The site on ferrous iron transport protein A from Planctomycetales mixes acidic side chains with hydrophobic patches and a stretch of accessible backbone. A binder, here a nanobody, has to cover the greasy parts without leaving charges or backbone polar groups buried and unpaired. All structures and binding effects below are computed from models of the interface, and none is measured.

Target sequence: MSDIENPDQYTLDRLPVGATARVRAVQGDDAIAIRLLEMGILEGESIELVGAAPLGDPLEFRVQGYHLSLRKTEARRVVVEPDA

Starting nanobody: QVQLQESGGGLVQAGGSLRLSCAASGRTSSIYLMGWFRKAPGKEREFVAAIILRKDTTYYADSVKGRFAFSRDNAKNTVYLQMNSLKPEDTAVYYCVAGEPIRSGGVVLLAIKYWGQGTQVTVSS

Co-folded model of the target and the binder:
């Protein structure tokens, strides 16, 4: 049974443009995971996908009034609950 | 669940030092990450430092590297933040934080679940 590819469990890279979600967790325990926490990607925070670069990567997000750019491989680390 | 109690804040002159302590109590055996965030008036919460307990690996925000040192006492479930060469921009309420591991599909998930009440650090020029 696939956890990450289950349609009911979303990572940030799957958000449609203009959609918002609430952060649940960051996958991993390495420097990249800590950097994501450092950028304010914390449980309970709202995050919006505002767009993507012309080739579809990296993705641009808004978190707590700041914009940040993440590669899809990085965004895949972020588990979210999409908003309605 | 887990309670976090900070101490050691106060007023100090620029260039001075303070040592913050955070004692964890409750179901502490599940704690995977401990660390510190800070909040200054008019600013968002800012990461300061954290340790992944199992890996004994410490991470610091760039703004504090070389000035702050994280340490722990596992027997007391206590972490410390030694803050040296303090600057007025270090003025903030400092929050101890803790996270539990969430395992999903063989992957560790990091989430900060617990926040202390905060301790004020004021650095005067």
């Amino acid at each position: 049974m696939s956890d990450i590819e289950n349609p009911d469990q979303y990572t940030l890279d799957r958000l449609p443009v203009g959609a918002t979600a609430r952060v649940r967790a960051v996958q991993g325990d390495d420097a990249i995971a800590i950097r994501l926490l450092e950028m304010g990607i914390l449980e309970g925070e709202s995050i919006e996908l505002v767009g993507a670069a012309p080739l579809g990567d990296p993705l641009e997000f808004r978190v707590q009034g700041y914009h940040l750019s993440l590669r899809k491989t990085e965004a895949r680390r972020v588990v979210v609950e999409p908003d309605a | 669940q887990v309670q976090l109690q900070e101490s050691g804040g106060g007023l100090v002159q620029a260039g001075g030092s303070l040592r913050l302590s955070c004692a964890a109590s409750g179901r502490t055996s599940s704690i995977y990450l401990m660390g510190w965030f800070r909040k200054a008036p008019g600013k968002e919460r800012e990461f300061v430092a954290a340790i992944i307990l199992r890996k004994d690996t410490t991470y610091y925000a760039d703004s504090v590297k070389g000035r702050f040192a994280f340490s722990r006492d596992n027997a007391k479930n206590t972490v410390y933040l030694q803050m040296n060469s303090l600057k007025p921009e270090d003025t903030a309420v400092y929050y101890c934080v803790a996270g539990e591991p969430i395992r999903s599909g063989g992957v560790v998930l990091l989430a900060i679940k617990y926040w202390g009440q905060g301790t004020q650090v004021t650095v005067s020029s």

Numbering runs sequentially along each chain, with no antibody scheme. In the starting model, the binder's Y32, R54 and K55 converge on target D29, while its CDR3 runs along target residues 25 to 29. Binder F47, I52 and Y59 cover the target helix around I34, and binder R45 pairs with target E45. Each design is made from the running best and compared with it.

The first design is K55R/L109R/I112F. Binder K55 forms a salt bridge with target D29 and hydrogen-bonds to its backbone, L109 rests on target A25, Q27 and V79, and I112 grazes target L42 and E43. Together, these mutations are predicted to impair binding, and the model cannot place the variant reliably. A charge at 109 may suit its largely nonpolar surroundings poorly, but any of the three could be responsible.

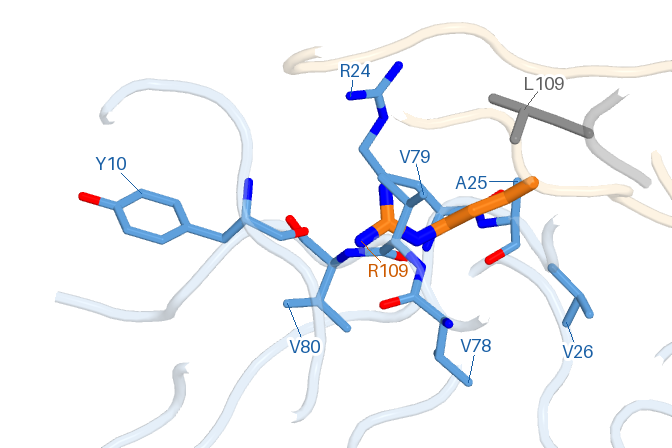
L109R overlaid on the earlier design's pose near target A25, V26 and V79, with the old side chain gray, the new one orange and target residues blue. In every panel, a dashed line is a polar contact in that particular model; the text counts only contacts that most of the models share.

I112N changes only the binder isoleucine that brushes target L42 and E43. In this variant, the predicted bond with the target is weaker than in the running best, and the pose is uncertain. So light a contact hardly explains the loss. The isoleucine may help support CDR3 in a way that a polar amide cannot.

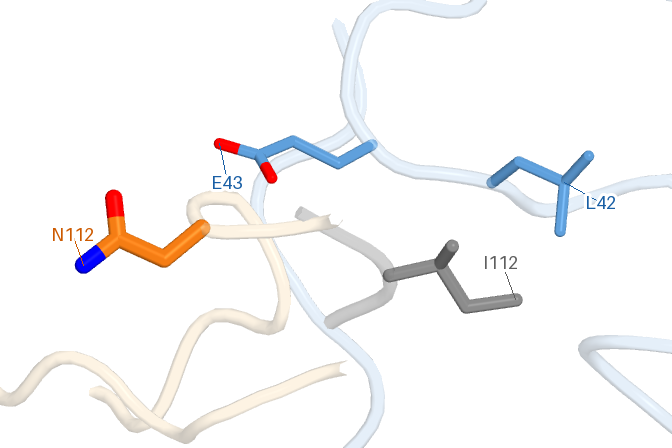
I112N overlaid on the earlier design's pose, beside target L42 and E43.

In S104Y/L110A, the binder's serine only skims target Q9, whereas its leucine lies against target G28 and D29 and makes a backbone hydrogen bond with V26. Predicted affinity decreases, and no dependable pose emerges. Alanine can still offer the backbone bond, so lost side-chain packing is a plausible cause, as is the added bulk at 104.

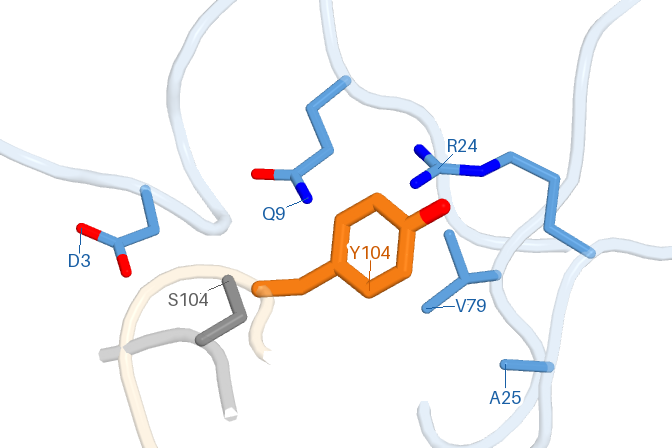
S104Y overlaid on the earlier design's pose, near target Q9, R24 and A25.

K55M/A111G replaces the binder lysine paired with target D29 and the alanine that sits against target A25 and E43. Following these mutations, the modelled complex shows impaired binding and no settled geometry. Methionine has roughly lysine's reach without its charge, and glycine removes a methyl group while loosening the backbone. Either could account for the result.

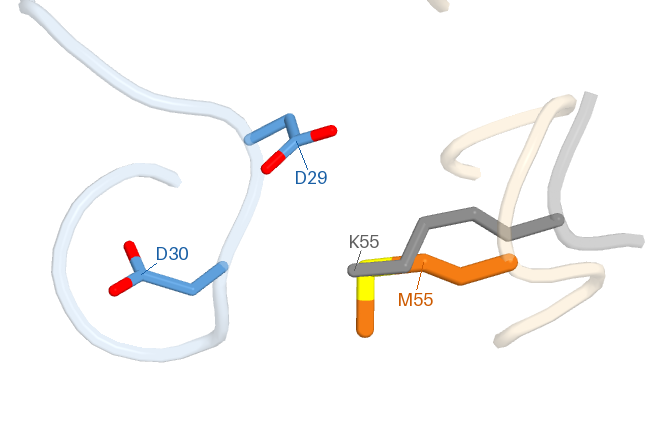
K55M beside target D29 and D30.

V108I/L110G alters the binder residues whose backbones hydrogen-bond to target G28 and V26, respectively. The model suggests that this leaves affinity lower than before, with the binder's position unresolved. Glycine at 110 is the more drastic change, since it strips away the side chain and frees the backbone, though this design does not separate the two.

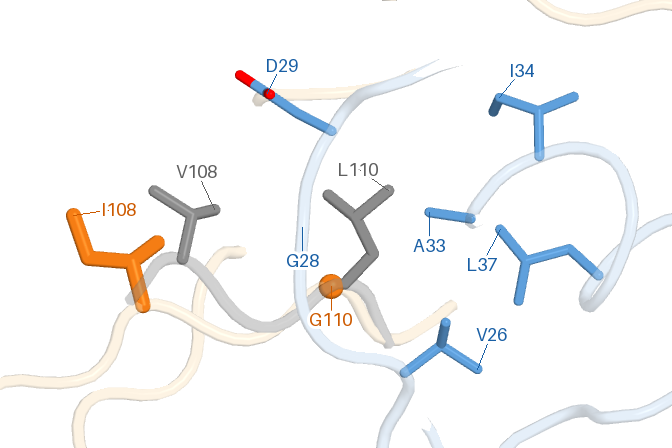
V108I and L110G near target V26, G28, D29 and I34.

Y59W enlarges the binder ring that lies on target A31 and I34. It is predicted to have essentially no effect on binding and is not carried forward. Tryptophan touches the same residues, while binder L109 loses its contact with target A25. This helix face appears to accept either large aromatic side chain.

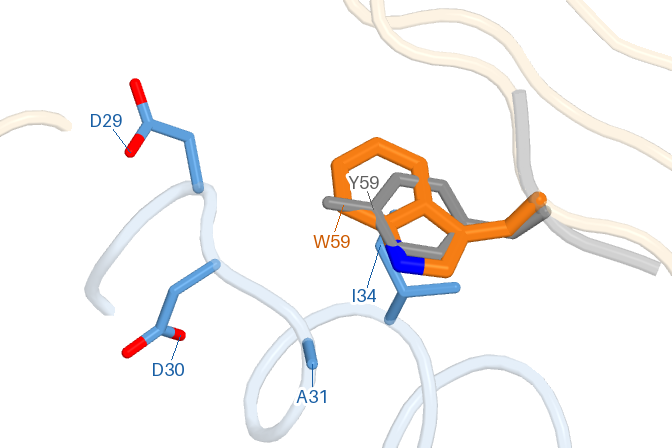
Y59W beside target A31 and I34.

Y59R/G105N/A111L changes that same tyrosine, a CDR3 glycine with no consistent target contact, and the alanine against target A25 and E43. The computed bond with the target is weaker than in the running best, and the docking is unreliable. Arginine may be a poor replacement for a ring on a hydrophobic patch, leucine may crowd position 111, or the loop may need its glycine.

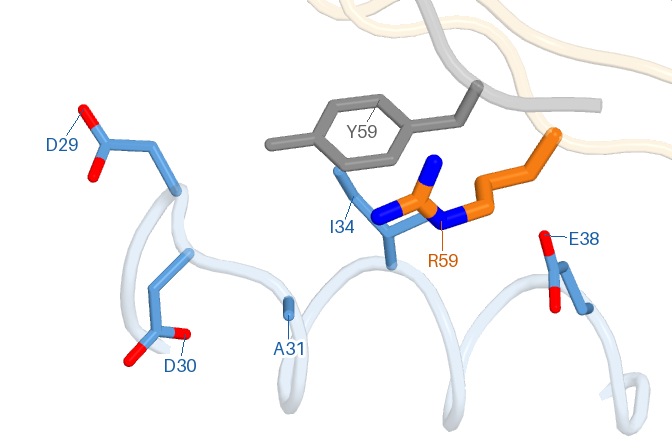
Y59R near target A31, I34 and E38.

I52L/V108I involves the binder isoleucine touching target D29 and I34 and the valine whose backbone bonds to target G28. Predicted affinity increases, and this design becomes the running best. Both new residues keep the partners of the old ones, so the contacts do not explain the gain, and neither mutation can be credited alone. V108I is evidently tolerable here, which points to L110G as the likelier problem in V108I/L110G.

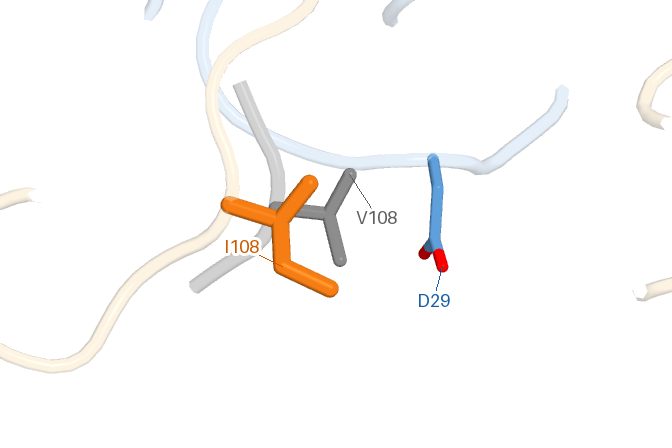
V108I beside target D29.

G106H/A111G/K113R changes a binder glycine with no lasting target contact, the alanine now resting on target A25, and a lysine that just reaches target E43. After these mutations, the complex shows impaired binding in the model, which finds no trustworthy pose. A111G has now appeared in two weaker designs, hinting that the alanine matters, but other mutations accompany it both times.

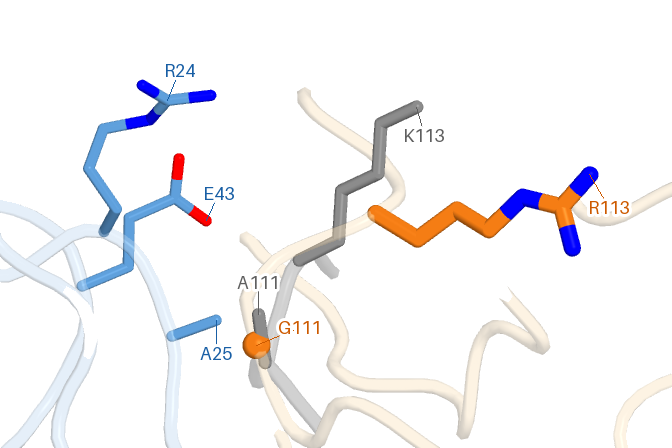
A111G and K113R near target R24, A25 and E43.

L110F puts a ring in place of the binder leucine that contacts target G28 and D29 and bonds through its backbone to V26. The model suggests that affinity is lower than before and cannot settle on a binding mode. This single mutation shows that more hydrophobic bulk is not enough. Taken with the alanine and glycine designs, it suggests a space that fits leucine closely.

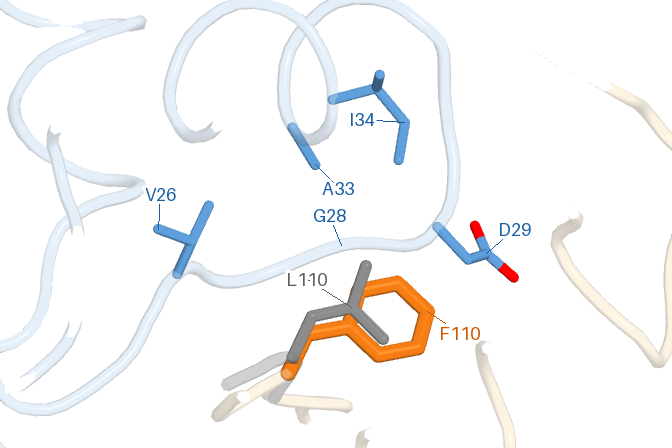
L110F among target V26, G28, D29, A33 and I34.

Y59F/L110F repeats that mutation and also removes the hydroxyl from the binder tyrosine on target A31 and I34. The pair is predicted to impair binding severely, and the pose is again in doubt. The drop exceeds that of L110F alone, so Y59F may add a cost. Tyrosine and tryptophan both carry a polar group that phenylalanine lacks, but no modelled hydrogen bond supports this explanation.

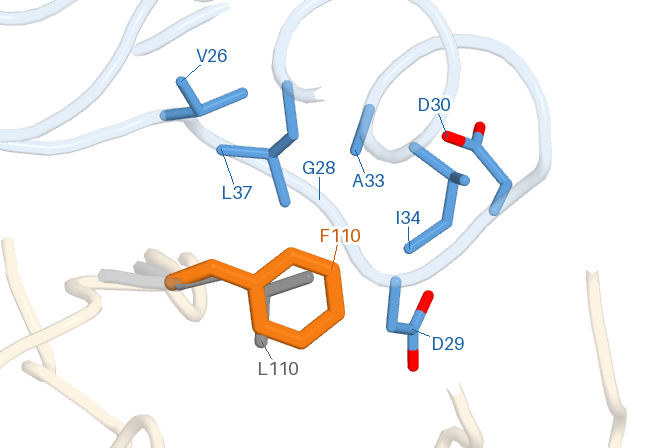
L110F, from the Y59F/L110F design, near target V26, G28, D29 and I34.

K55G removes the binder side chain that packs against target D29 and engages both its carboxylate and its backbone. The predicted bond with the target is far weaker than in the running best, with no credible pose. Losing these interactions is the likely cause, perhaps along with a floppier CDR2. The earlier designs containing arginine or methionine here are consistent with a need for lysine itself.

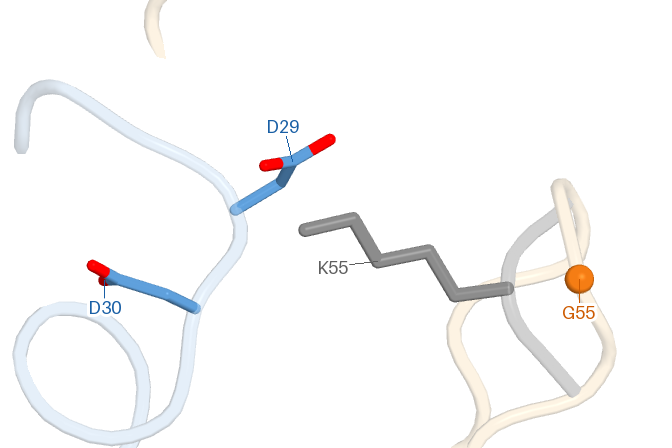
K55G beside target D29 and D30.

P101A replaces a proline in the binder's CDR3 that makes no steady contact with the target. Computed affinity increases greatly, and the mutation joins I52L/V108I in the running best. Alanine makes no steady contact either, and some packing is lost: binder F47 with target I34, L109 with A25, and L110 with G28. The contacts therefore do not explain the gain. Releasing proline's backbone constraint may let the loop adopt a more favorable shape.

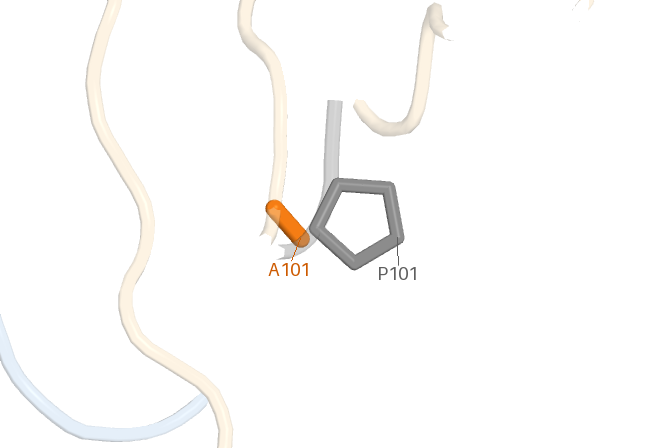
P101A, with no target residue close enough to be drawn.

K55R/L109I/I112F changes the binder lysine on target D29, the leucine now resting on target Q27, and the isoleucine at the fringe of target L37, L42 and E43. Following these mutations, modelled binding is heavily impaired and the pose is unclear. Position 109 stays hydrophobic this time, which casts suspicion on K55R and I112F, both shared with the first design. Isoleucine's different branching could also contribute.

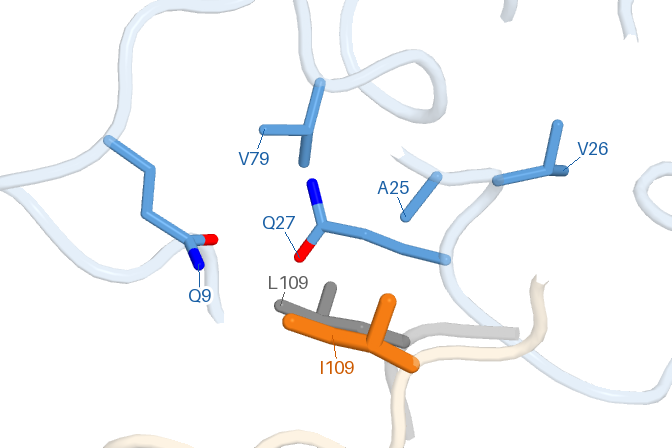
L109I near target Q9, A25, Q27 and V79.

L52G/Y59E/L109Y alters the binder leucine on target D29 and I34, the tyrosine on target A31 and I34, and the leucine on target Q27. The model suggests that affinity ends up far lower than before, and it yields no convincing complex. The first two mutations probably uncover target I34 while bringing a negative charge to an already acidic surface, although the share of each mutation is unknown.

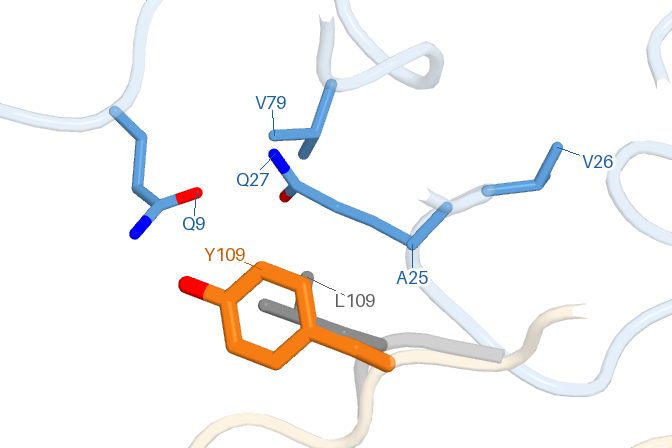
L109Y near target Q9, A25, Q27 and V79.

I108Y/I112R/K113R replaces the binder isoleucine that packs against and backbone-bonds to target G28, along with two residues that lightly touch the area around target E43. These mutations are predicted to impair binding sharply, leaving the binder's placement uncertain. Extra positive charge near an acidic patch is apparently not sufficient. Arginine at 112 may remove hydrophobic support, as asparagine seems to, and tyrosine may be too large at 108.

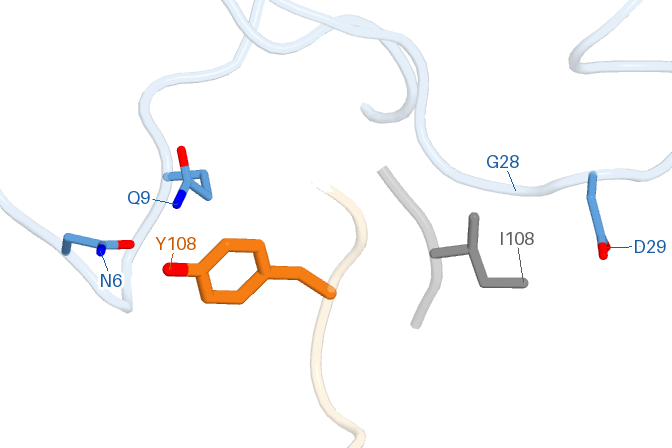
I108Y overlaid on the earlier design's pose, near target N6, Q9, G28 and D29.

V107I lengthens the binder side chain lying against target Q27. The predicted bond with the target is about as strong as in the running best, which stays unchanged. Isoleucine also contacts only Q27, so the extra carbon seems to find nothing new to cover.

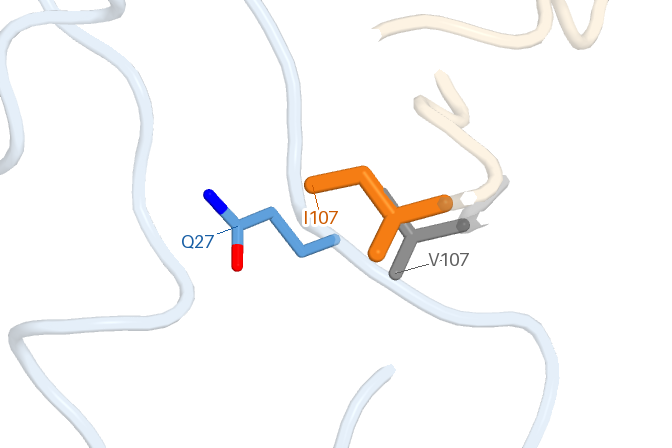
V107I beside target Q27.

L52I/S104V/I108L restores the binder's original residue beside target D29 and I34, replaces a serine that now has no regular target contact, and reshapes the side chain on target G28. Predicted affinity increases, and the design becomes the running best. Binder I52 keeps the same partners, V104 grazes target Q9, and L109 gains packing against Q9. Binder L108 keeps its contacts with target G28 and also reaches D29. Broader packing by CDR3 may explain the gain, though no single mutation is isolated.

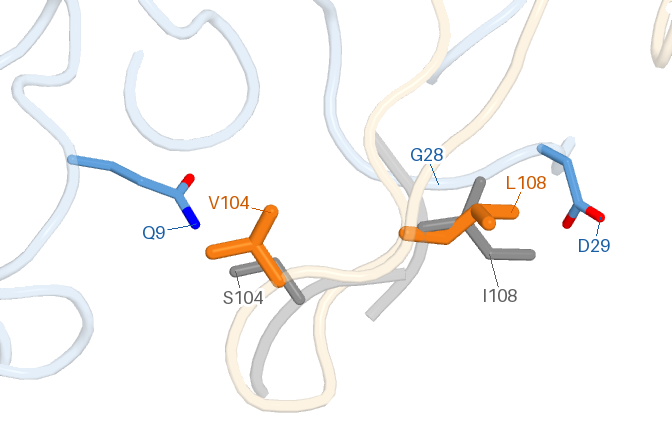
I108L and S104V near target Q9, G28 and D29.

This design is the best overall and differs from the start by P101A/S104V/V108L. It is predicted to bind far better than the starting nanobody, and its interface is modelled with confidence.

Final nanobody: QVQLQESGGGLVQAGGSLRLSCAASGRTSSIYLMGWFRKAPGKEREFVAAIILRKDTTYYADSVKGRFAFSRDNAKNTVYLQMNSLKPEDTAVYYCVAGEAIRVGGVLLLAIKYWGQGTQVTVSS

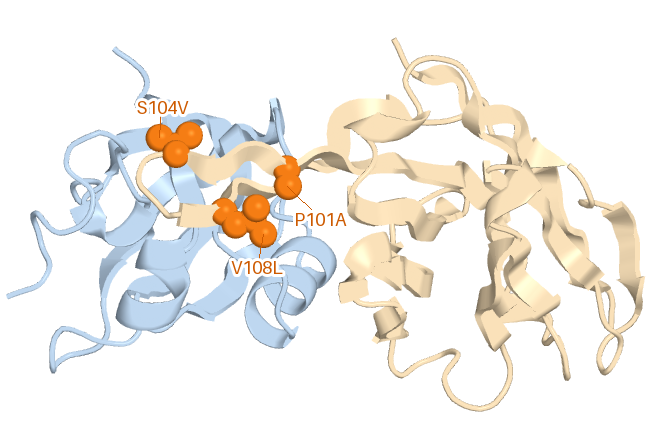
The whole final complex, with the target pale blue, the binder pale orange and the side chains that differ from the start as orange spheres.

For this target, the predictions favor a binder that surrounds D29 with a lysine at 55 for the salt bridge, a tyrosine at 32 for a hydrogen bond, and isoleucine or leucine at 52 for packing. The target's A31 and I34 suit a large aromatic at binder position 59, either tyrosine or tryptophan. The binder's framework completes the interface, with F47 on target I34 and E38, F37 and W115 on L42, E44 on Y66, and R45 paired with E45.

In the binder's CDR3, the predictions favor backbone hydrogen bonds from 108 and 110 to target G28 and V26, amid mid-sized aliphatic side chains: valine or isoleucine at 107, leucine at 108 through 110, and isoleucine at 112. The best design also keeps a small alanine at 111 and has valine at 104. Alanine in place of proline at 101 gives the clearest predicted gain from one mutation, despite lying off the interface.

The clearest things to avoid in the binder are removing the K55 side chain, putting phenylalanine at 110 and making 112 polar. Shrinking L110, resizing A111, charging position 59, and adding arginines or aromatic rings elsewhere in CDR3 also accompany weaker predicted binding, but that evidence comes only from combined mutations.